Substitutions in a nanobody against IFT25

The target is intraflagellar transport protein 25 homolog (IFT25).

Target sequence: MRKVDLCSSTEGTEVILATSSDEKHPPENIIDGNPETFWTTTGMFPQEFIICFHKHVKIEKLVIQSYLVRTLRIEKTTSKEPLDFEQWVEKDLVHTEGQLQNEEIMARDGYATFLRFIIVSAFDHFASVHSISAEGLTVSSLP

Starting nanobody, numbered sequentially along the chain: DVQLVESGGGLVQPGGSLRLSCAASESISRFYVLAWYRQGPGEQRELVAVIYRGGRERYADSVKGRFTISRDNAKNMVYLLMSNLRPEDTAVYYCNRNAIKPWGQGTQVTVSS

Predicted structure:
């Protein structure tokens, strides 16, 4: 089985919900594969978005590029609906002025159909997400 | 692309009610989420209410207990029932499936005495 970026446009993955929708920095920028684009928060924290793979996947590694995110929580579900999320990862990120945050997270038990990303808090009144990629495999069944 | 057309906005007094409608150009039964957003004067577009395919609802704190989202898959309609309206609810309201383009023209709600 070949590992792929599950967030690539060729995999059919999409953002299906976001709590902020700035016209110039919309949620689709999170997974558009373009390092020049980003999604930005426009309101009070927490802020969130939901990614749908449209299939069962096993995630082995997440790579997240962001700015000003302090506490990030990632939830997942294997449900047919974007419901019944369970906490999967919670991480406090480091902020260095003028530098993007780059996080590689080696997944444990990374079976999912949906991921929910929650920016719990930030280092400023806003935060941004520049890219998310997910190295892994499509699977035919869940454990 | 599915077209979503908003209607039902208008001028109401504080404490009043309105029902917004969103007509879809194709079946909405397959969409995981459908949502209402709003954009007030000089503000960014913000999430107001979400209805999931399974029927579960979520609301922004600012509208909890006052707004009700619903969907009618047979009619390809999404609704937002707004009650006890306040001046700060004044906005253009948009229906959208993924917080992504395209956005409709929206429907203006103005709450003023």
């Amino acid at each position: 089985m070949r590992k792929v970026d599950l967030c690539s446009s060729t995999e059919g993955t999409e953002v299906i919900l976001a709590t902020s929708s700035d016209e110039k920095h919309p949620p689709e920028n999170i997974i558009d594969g373009n390092p020049e684009t980003f999604w930005t928060t426009t309101g009070m924290f927490p802020q969130e978005f939901i990614i749908c793979f449209h299939k069962h996947v096993k995630i082995e590694k997440l790579v997240i590029q962001s700015y000003l995110v302090r506490t990030l929580r990632i939830e997942k579900t294997t449900s047919k609906e974007p419901l019944d999320f369970e906490q999967w990862v919670e991480k406090d990120l480091v902020h260095t002025e003028g530098q993007l945050q780059n996080e590689e997270i080696m997944a444990r038990d990374g079976y999912a159909t949906f991921l929910r990303f929650i920016i719990v808090s930030a280092f400023d009144h806003f935060a941004s997400v520049h890219s998310i990629s997910a190295e892994g495999l499509t699977v035919s069944s869940l454990p | 692309d599915v077209q979503l057309v908003e209607s039902g906005g208008g001028l109401v007094q504080p404490g009043g009610s309105l029902r917004l409608s969103c007509a879809a150009s194709e079946s909405i039964s397959r969409f995981y989420v459908l949502a209402w957003y709003r954009q007030g004067p000089g503000e960014q577009r913000e999430l107001v209410a979400v209805i999931y395919r399974g029927g579960r609802e979520r609301y922004a704190d600012s509208v909890k207990g006052r707004f009700t989202i619903s969907r009618d898959n047979a009619k390809n309609m999404v609704y937002l029932l707004m009650s006890n309206l306040r001046p700060e609810d004044t906005a253009v309201y948009y229906c959208n499936r993924n917080a992504i383009k395209p956005w409709g023209q929206g429907t203006q709600v103005t709450v003023s005495s």

All structures and binding outcomes here are computed predictions, with no measured affinity behind them.

The first variant is V50T+R97I, and its predicted effect on binding is strongly negative. In the starting design, the binder's Val50 in CDR2 rests against the target's Leu17, and its Arg97 in CDR3 forms a salt bridge with the target's Glu14. The variant has no reliable pose. Putting a hydroxyl beside leucine and removing a charge pair could each be costly, and we cannot separate the two.

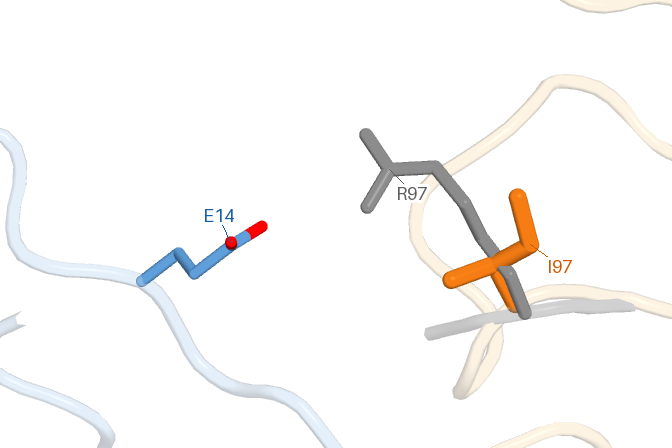
R97I near the target's Glu14, laid onto the earlier pose, with the old side chain gray, the new one orange and target residues blue. The close-ups each come from a single predicted structure, whose polar contacts are dashed; only those that persist from model to model count as bonds in the text.

If you make R53L+N98T, predicted binding goes down sharply. The binder's Leu53 in CDR2 still touches the target's Glu81 but cannot form arginine's salt bridge with it. In CDR3, Thr98 keeps asparagine's contact with the target's Ile16 and loses its hydrogen bond to Glu14. Two glutamates thus lose polar partners, and new backbone hydrogen bonds elsewhere apparently do not compensate.

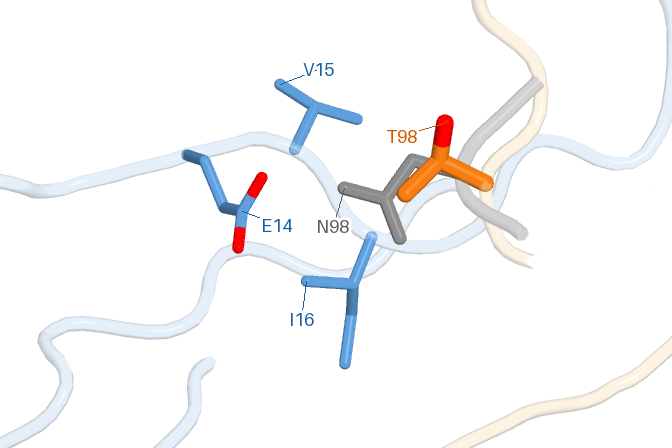
N98T with the target's Glu14, Val15 and Ile16.

R53T+R58T is worth a look, because it is predicted to impair binding. These CDR2 arginines form salt bridges with the target's Glu81 and Glu48, respectively. Thr53 merely lies against Glu81, and Thr58 has no lasting contact. Arg58 also sits near the target's like-charged Arg116, but any relief from that repulsion seems outweighed by the lost charge pairs.

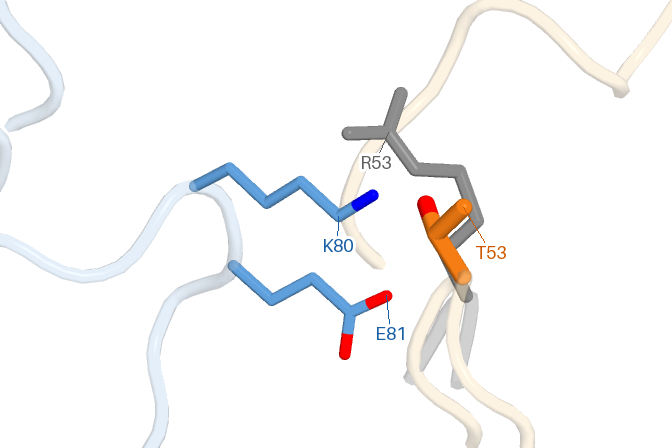
R53T with the target's Lys80 and Glu81.

For N98V, the predicted consequence for complex formation is a loss. Valine keeps the contact with the target's Ile16 but cannot hydrogen-bond to Glu14, and the binder's Val33 in CDR1 loses touch with Ile16. This single substitution pins the cost on position 98. The cause could be the missing amide or valine's branching close to the backbone.

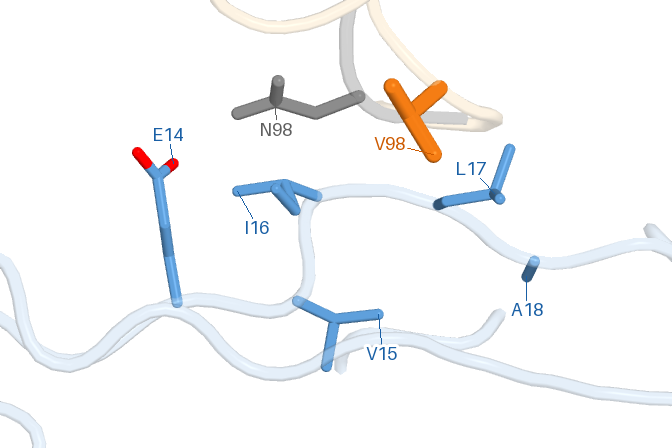
N98V with the target's Glu14 through Ala18.

As for N98I, it is predicted to bind the target much more loosely than the running best. No dependable pose replaces the one in which the binder's Asn98 meets the target's Glu14 and Ile16. Isoleucine is one carbon larger than valine and fares worse, which suggests that space here is limited.

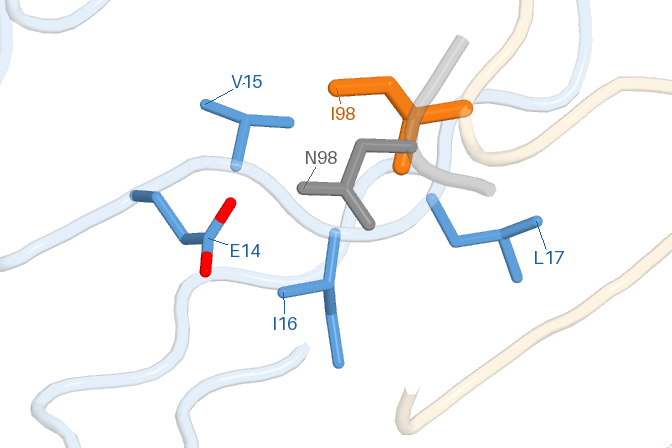
N98I with the target's Glu14 through Leu17.

The predicted effect of G54L+N98Y on binding is strongly negative. The binder's Gly54 in CDR2 only grazes the target's Glu81, while Asn98 lies against Ile16. Both become much larger, and the variant has no convincing pose. Crowding at 98 would fit the earlier results, although losing a flexible loop glycine may also matter.

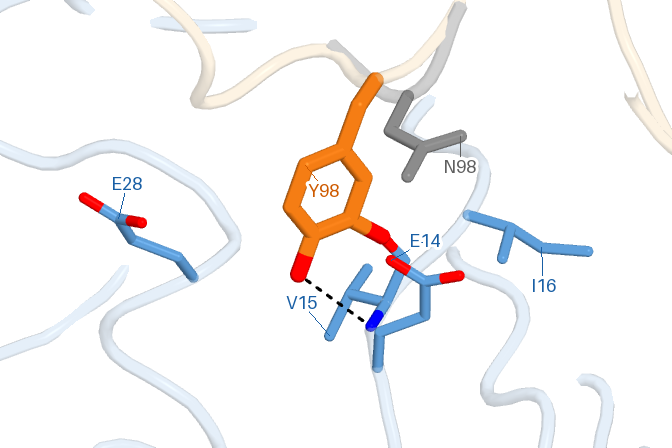
N98Y with the target's Glu14, Val15, Ile16 and Glu28.

If you make R53S+R56N, predicted binding goes down. The binder's Ser53 scarcely reaches the target's Glu81, so the salt bridge is gone. Asn56, also in CDR2, lies against the target's Leu83 as arginine does. The contacts make position 53 the likelier cause, without proving it.

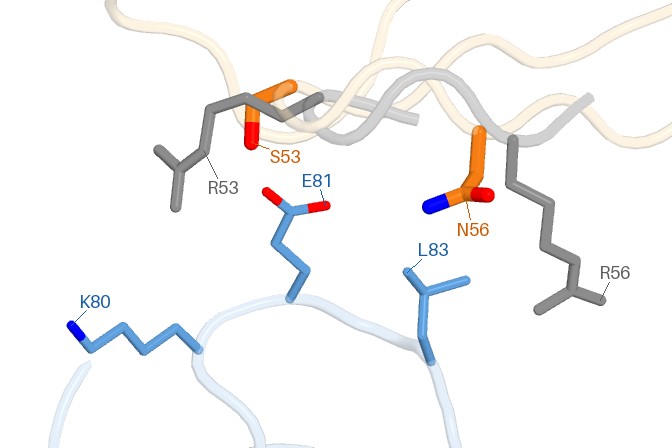
R53S+R56N with the target's Lys80, Glu81 and Leu83.

Y32N deserves a look, because it is predicted to weaken binding. The binder's Tyr32 in CDR1 covers a patch formed by the target's Cys52, His54, Pro82 and Phe114. Asparagine only brushes Lys80 and Phe114. A broad aromatic ring probably suits this largely nonpolar surface better than a short amide, even though the variant gains backbone hydrogen bonds elsewhere.

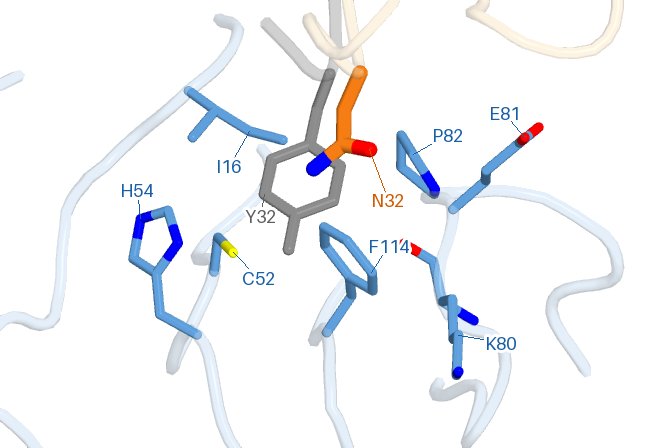
Y32N with target residues including Cys52, His54, Pro82 and Phe114.

For R53N+K101H, the predicted consequence for complex formation is a large loss. The binder's Lys101 in CDR3 makes only glancing contact with the target's Glu23 and Glu28, whereas histidine lies against Glu23 and hydrogen-bonds to its backbone. Asn53, meanwhile, gives up the salt bridge to Glu81. Removing positive charge near these glutamates may cost more than the added contacts return.

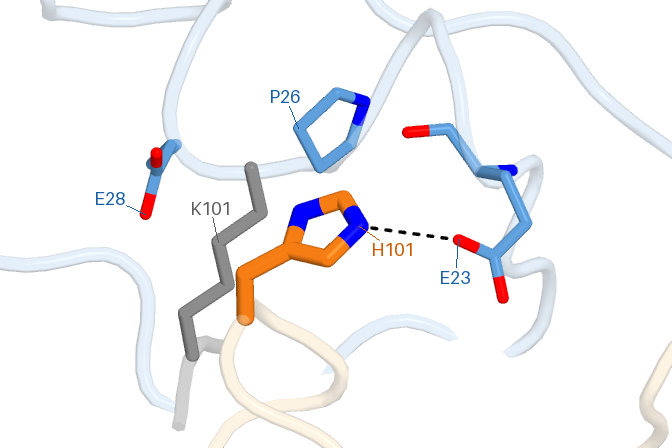
K101H with the target's Glu23, Pro26 and Glu28.

As for V33F+R56F, it is predicted to bind far more loosely. The binder's Val33 and Arg56 rest on the target's Ile16 and Leu83, respectively. Phenylalanine might seem a natural partner for either, but the variant has no trustworthy pose. One or both rings may be too bulky.

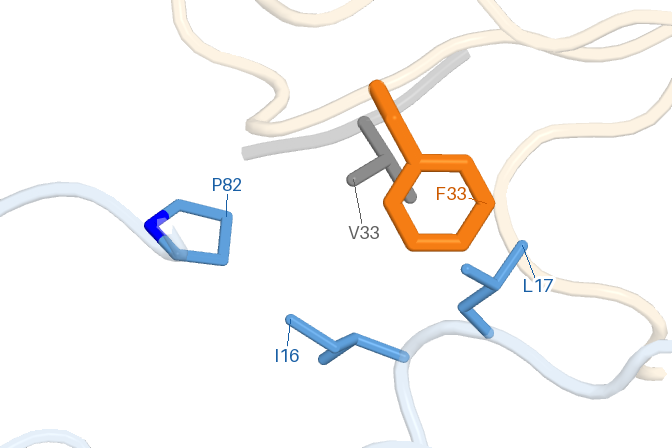
V33F with the target's Ile16, Leu17 and Pro82.

The predicted effect of R53Y+A99I on binding is strongly negative. Tyrosine removes the charge that pairs with the target's Glu81. The binder's Ala99 in CDR3 lightly touches the target's Ala18, Ser21, Pro27 and Glu28, where isoleucine might not fit. With no reliable pose for the variant, both explanations remain conjecture.

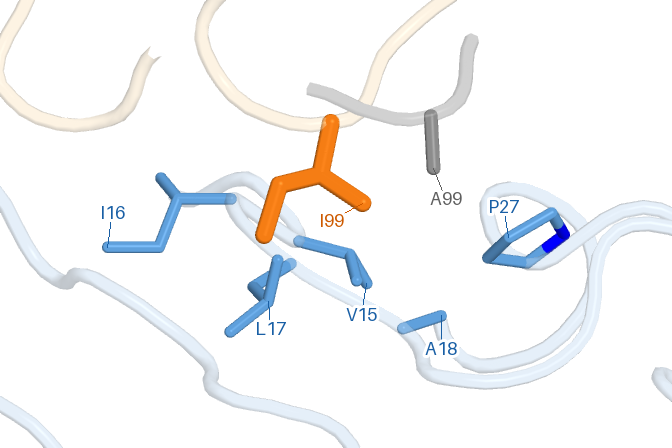
A99I laid onto the earlier pose, with the target's Val15 through Ala18 and Pro27.

If you make Y52W, predicted binding goes down. In the binder's CDR2, tryptophan sits on the target's Pro82 and Leu83 just as tyrosine does, but the framework residue Leu47 loses contact with the target's Leu17. The larger ring finds no new partner and may disturb the fit nearby. The starting design is still the running best.

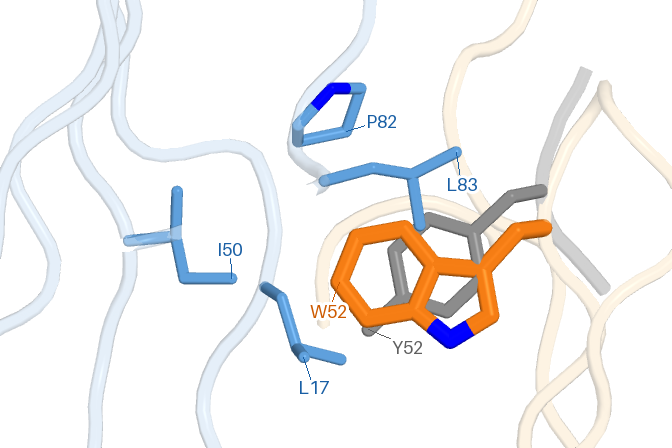
Y52W with the target's Leu17, Ile50, Pro82 and Leu83.

R56L+I100N is worth a look, because it is predicted to improve binding. The binder's Leu56 has less contact with the target's Leu83 than arginine has. In CDR3, Asn100 touches the target's Pro27 as well as Glu28, isoleucine's only partner, and an amide plausibly suits an acidic neighbour better. Elsewhere, the binder's Val33 shifts from the target's Ile16 to Leu17, Leu47 leaves Leu17, and Asn98 loses its hydrogen bond to Glu14, so that bond appears dispensable. These mixed changes do not clearly explain the gain or assign it to either substitution. Both carry forward in the new running best.

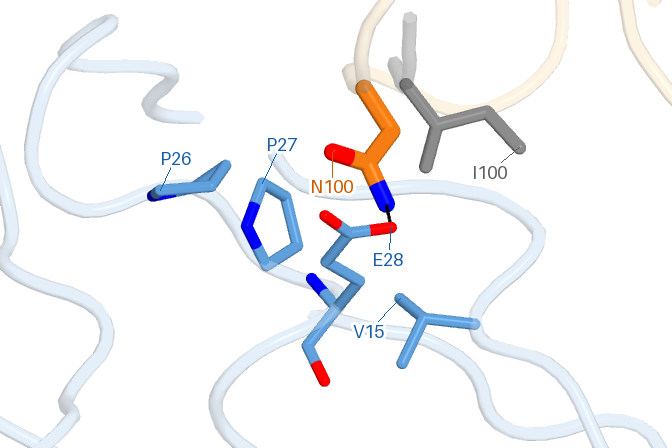
I100N with the target's Val15, Pro26, Pro27 and Glu28.

For R53N+R58Y, the predicted consequence for complex formation is a large loss. The binder again gives up the arginines that pair with the target's Glu81 and Glu48, and this time no credible pose emerges. Two chemically different pairs of replacements have now lost ground, which suggests that at least one of these charges matters.

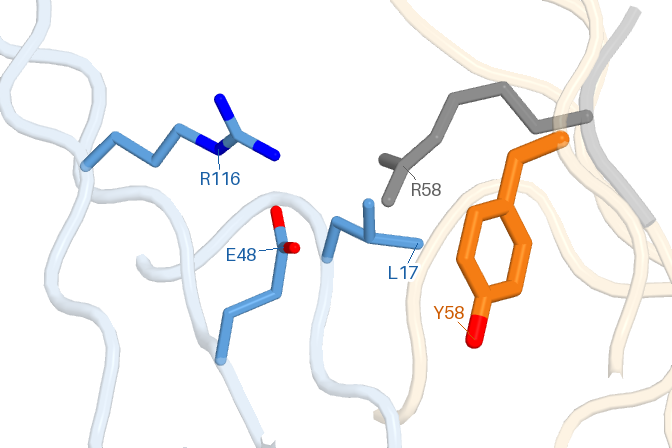
R58Y with the target's Leu17, Glu48 and Arg116.

As for Y52F+L56P, it is predicted to bind more tightly than the running best. The binder's Phe52 keeps the contacts with the target's Pro82 and Leu83, so the tyrosine hydroxyl seems unnecessary. Pro56 settles against Leu83, which leucine hardly reaches. Proline may also stiffen CDR2, but the two contributions cannot be separated. Both substitutions join the running best.

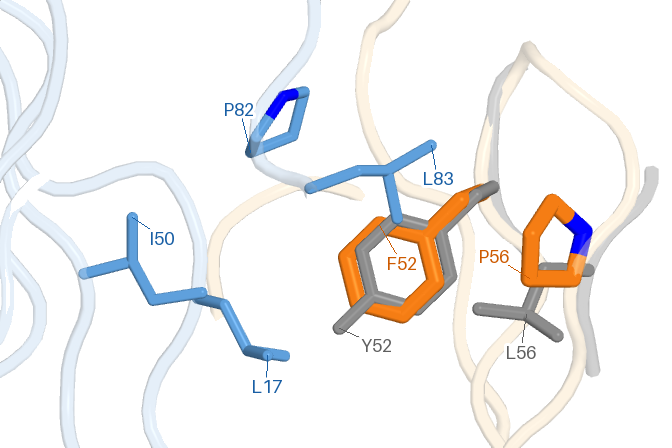
Y52F+L56P with the target's Leu17, Ile50, Pro82 and Leu83.

The predicted effect of R97N+N98I on binding is strongly negative. The binder loses the arginine that bridges to the target's Glu14, isoleucine replaces the asparagine beside Ile16, and no dependable pose results. Since N98I alone is already very damaging in the starting design, we learn little about Arg97 itself.

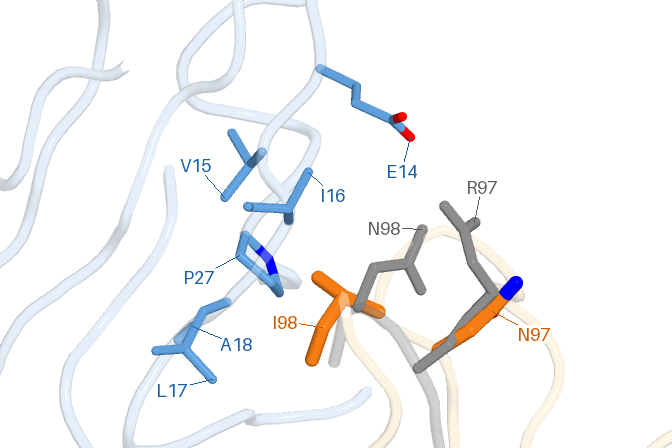
R97N+N98I with the target's Glu14 through Ala18 and Pro27.

If you make N98G, predicted binding goes up. The side-chain contact with the target's Ile16 disappears, and the backbone of the binder's Gly98 hydrogen-bonds to that of the target's Ala18. The binder's Asn100 and Arg45 gain hydrogen bonds to the target backbone at Val15 and Ser21, respectively, while Ala99 loses its bond to Ser21 and Asn100 leaves Glu28. Glycine probably lets CDR3 settle against the target strand, which would also explain why branched or bulky residues fare badly here. N98G joins the running best.

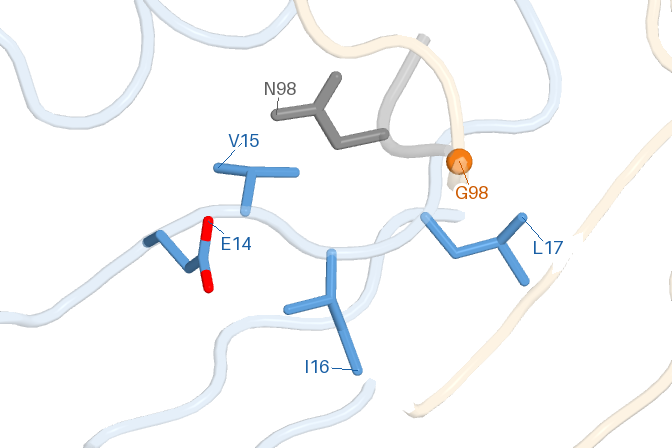
N98G with the target's Glu14 through Leu17.

Y32R+R53K merits a look, because it is predicted to impair binding. The binder's Arg32 keeps contact with the target's Cys52 and Phe114, hydrogen-bonds to the backbone of Lys80 and forms a salt bridge with Glu81. It loses tyrosine's contacts with Ile16, His54 and Pro82. Lys53 touches Glu81 without bridging to it, despite its charge. Moving the salt bridge to position 32 apparently does not repay the lost aromatic packing, though either substitution could contribute.

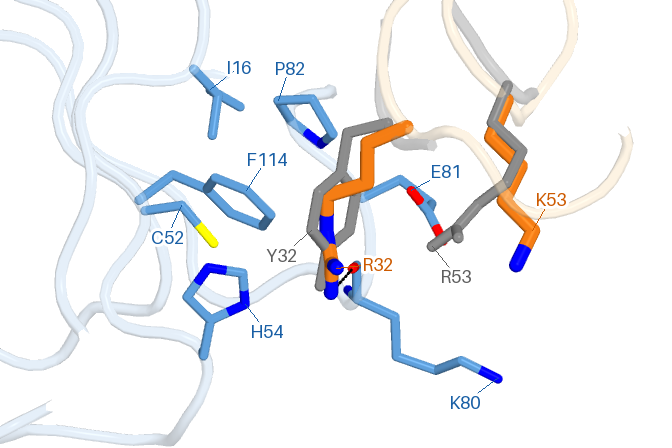
Y32R+R53K with target residues including Ile16, Cys52, His54, Lys80, Glu81, Pro82 and Phe114.

The best design overall carries Y52F+R56P+N98G+I100N relative to the start. It is predicted to bind far better, and its interface is modelled with confidence.

Final sequence: DVQLVESGGGLVQPGGSLRLSCAASESISRFYVLAWYRQGPGEQRELVAVIFRGGPERYADSVKGRFTISRDNAKNMVYLLMSNLRPEDTAVYYCNRGANKPWGQGTQVTVSS

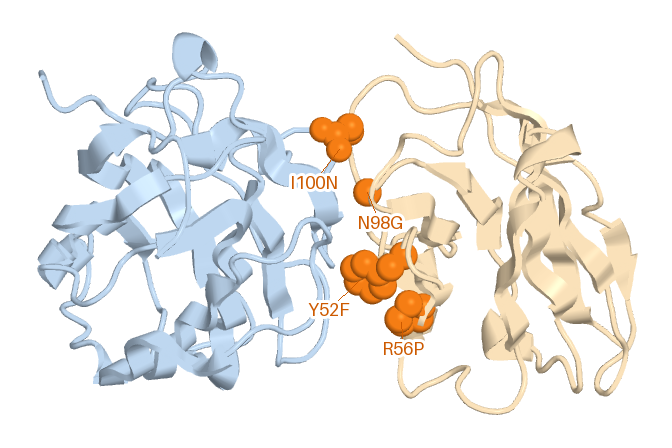
The final complex, with the target pale blue, the binder pale orange and the side chains that differ from the start as orange spheres.

Against this target, the predictions favor an aromatic ring at binder position 32, covering the patch around the target's Cys52, His54, Pro82 and Phe114. On the target's Pro82 and Leu83, they favor a single ring at binder position 52, with phenylalanine there and proline at 56 improving as a pair. The binder's Val33, Leu47 and Val50 supply modest aliphatic side chains around the target's Leu17.

The predictions also favor keeping the binder's Arg53, Arg58 and Arg97 opposite the target's Glu81, Glu48 and Glu14. Every variant replacing one of them loses ground, although none tests an arginine alone. Along the target's Val15 through Ser21, they favor hydrogen bonds to the backbone, made by the binder's Gly98 and Asn100 and its framework residues Tyr37, Arg45 and Leu47. The clearest things to avoid are a branched or bulky side chain at binder position 98, tryptophan at 52 and loss of the ring at 32.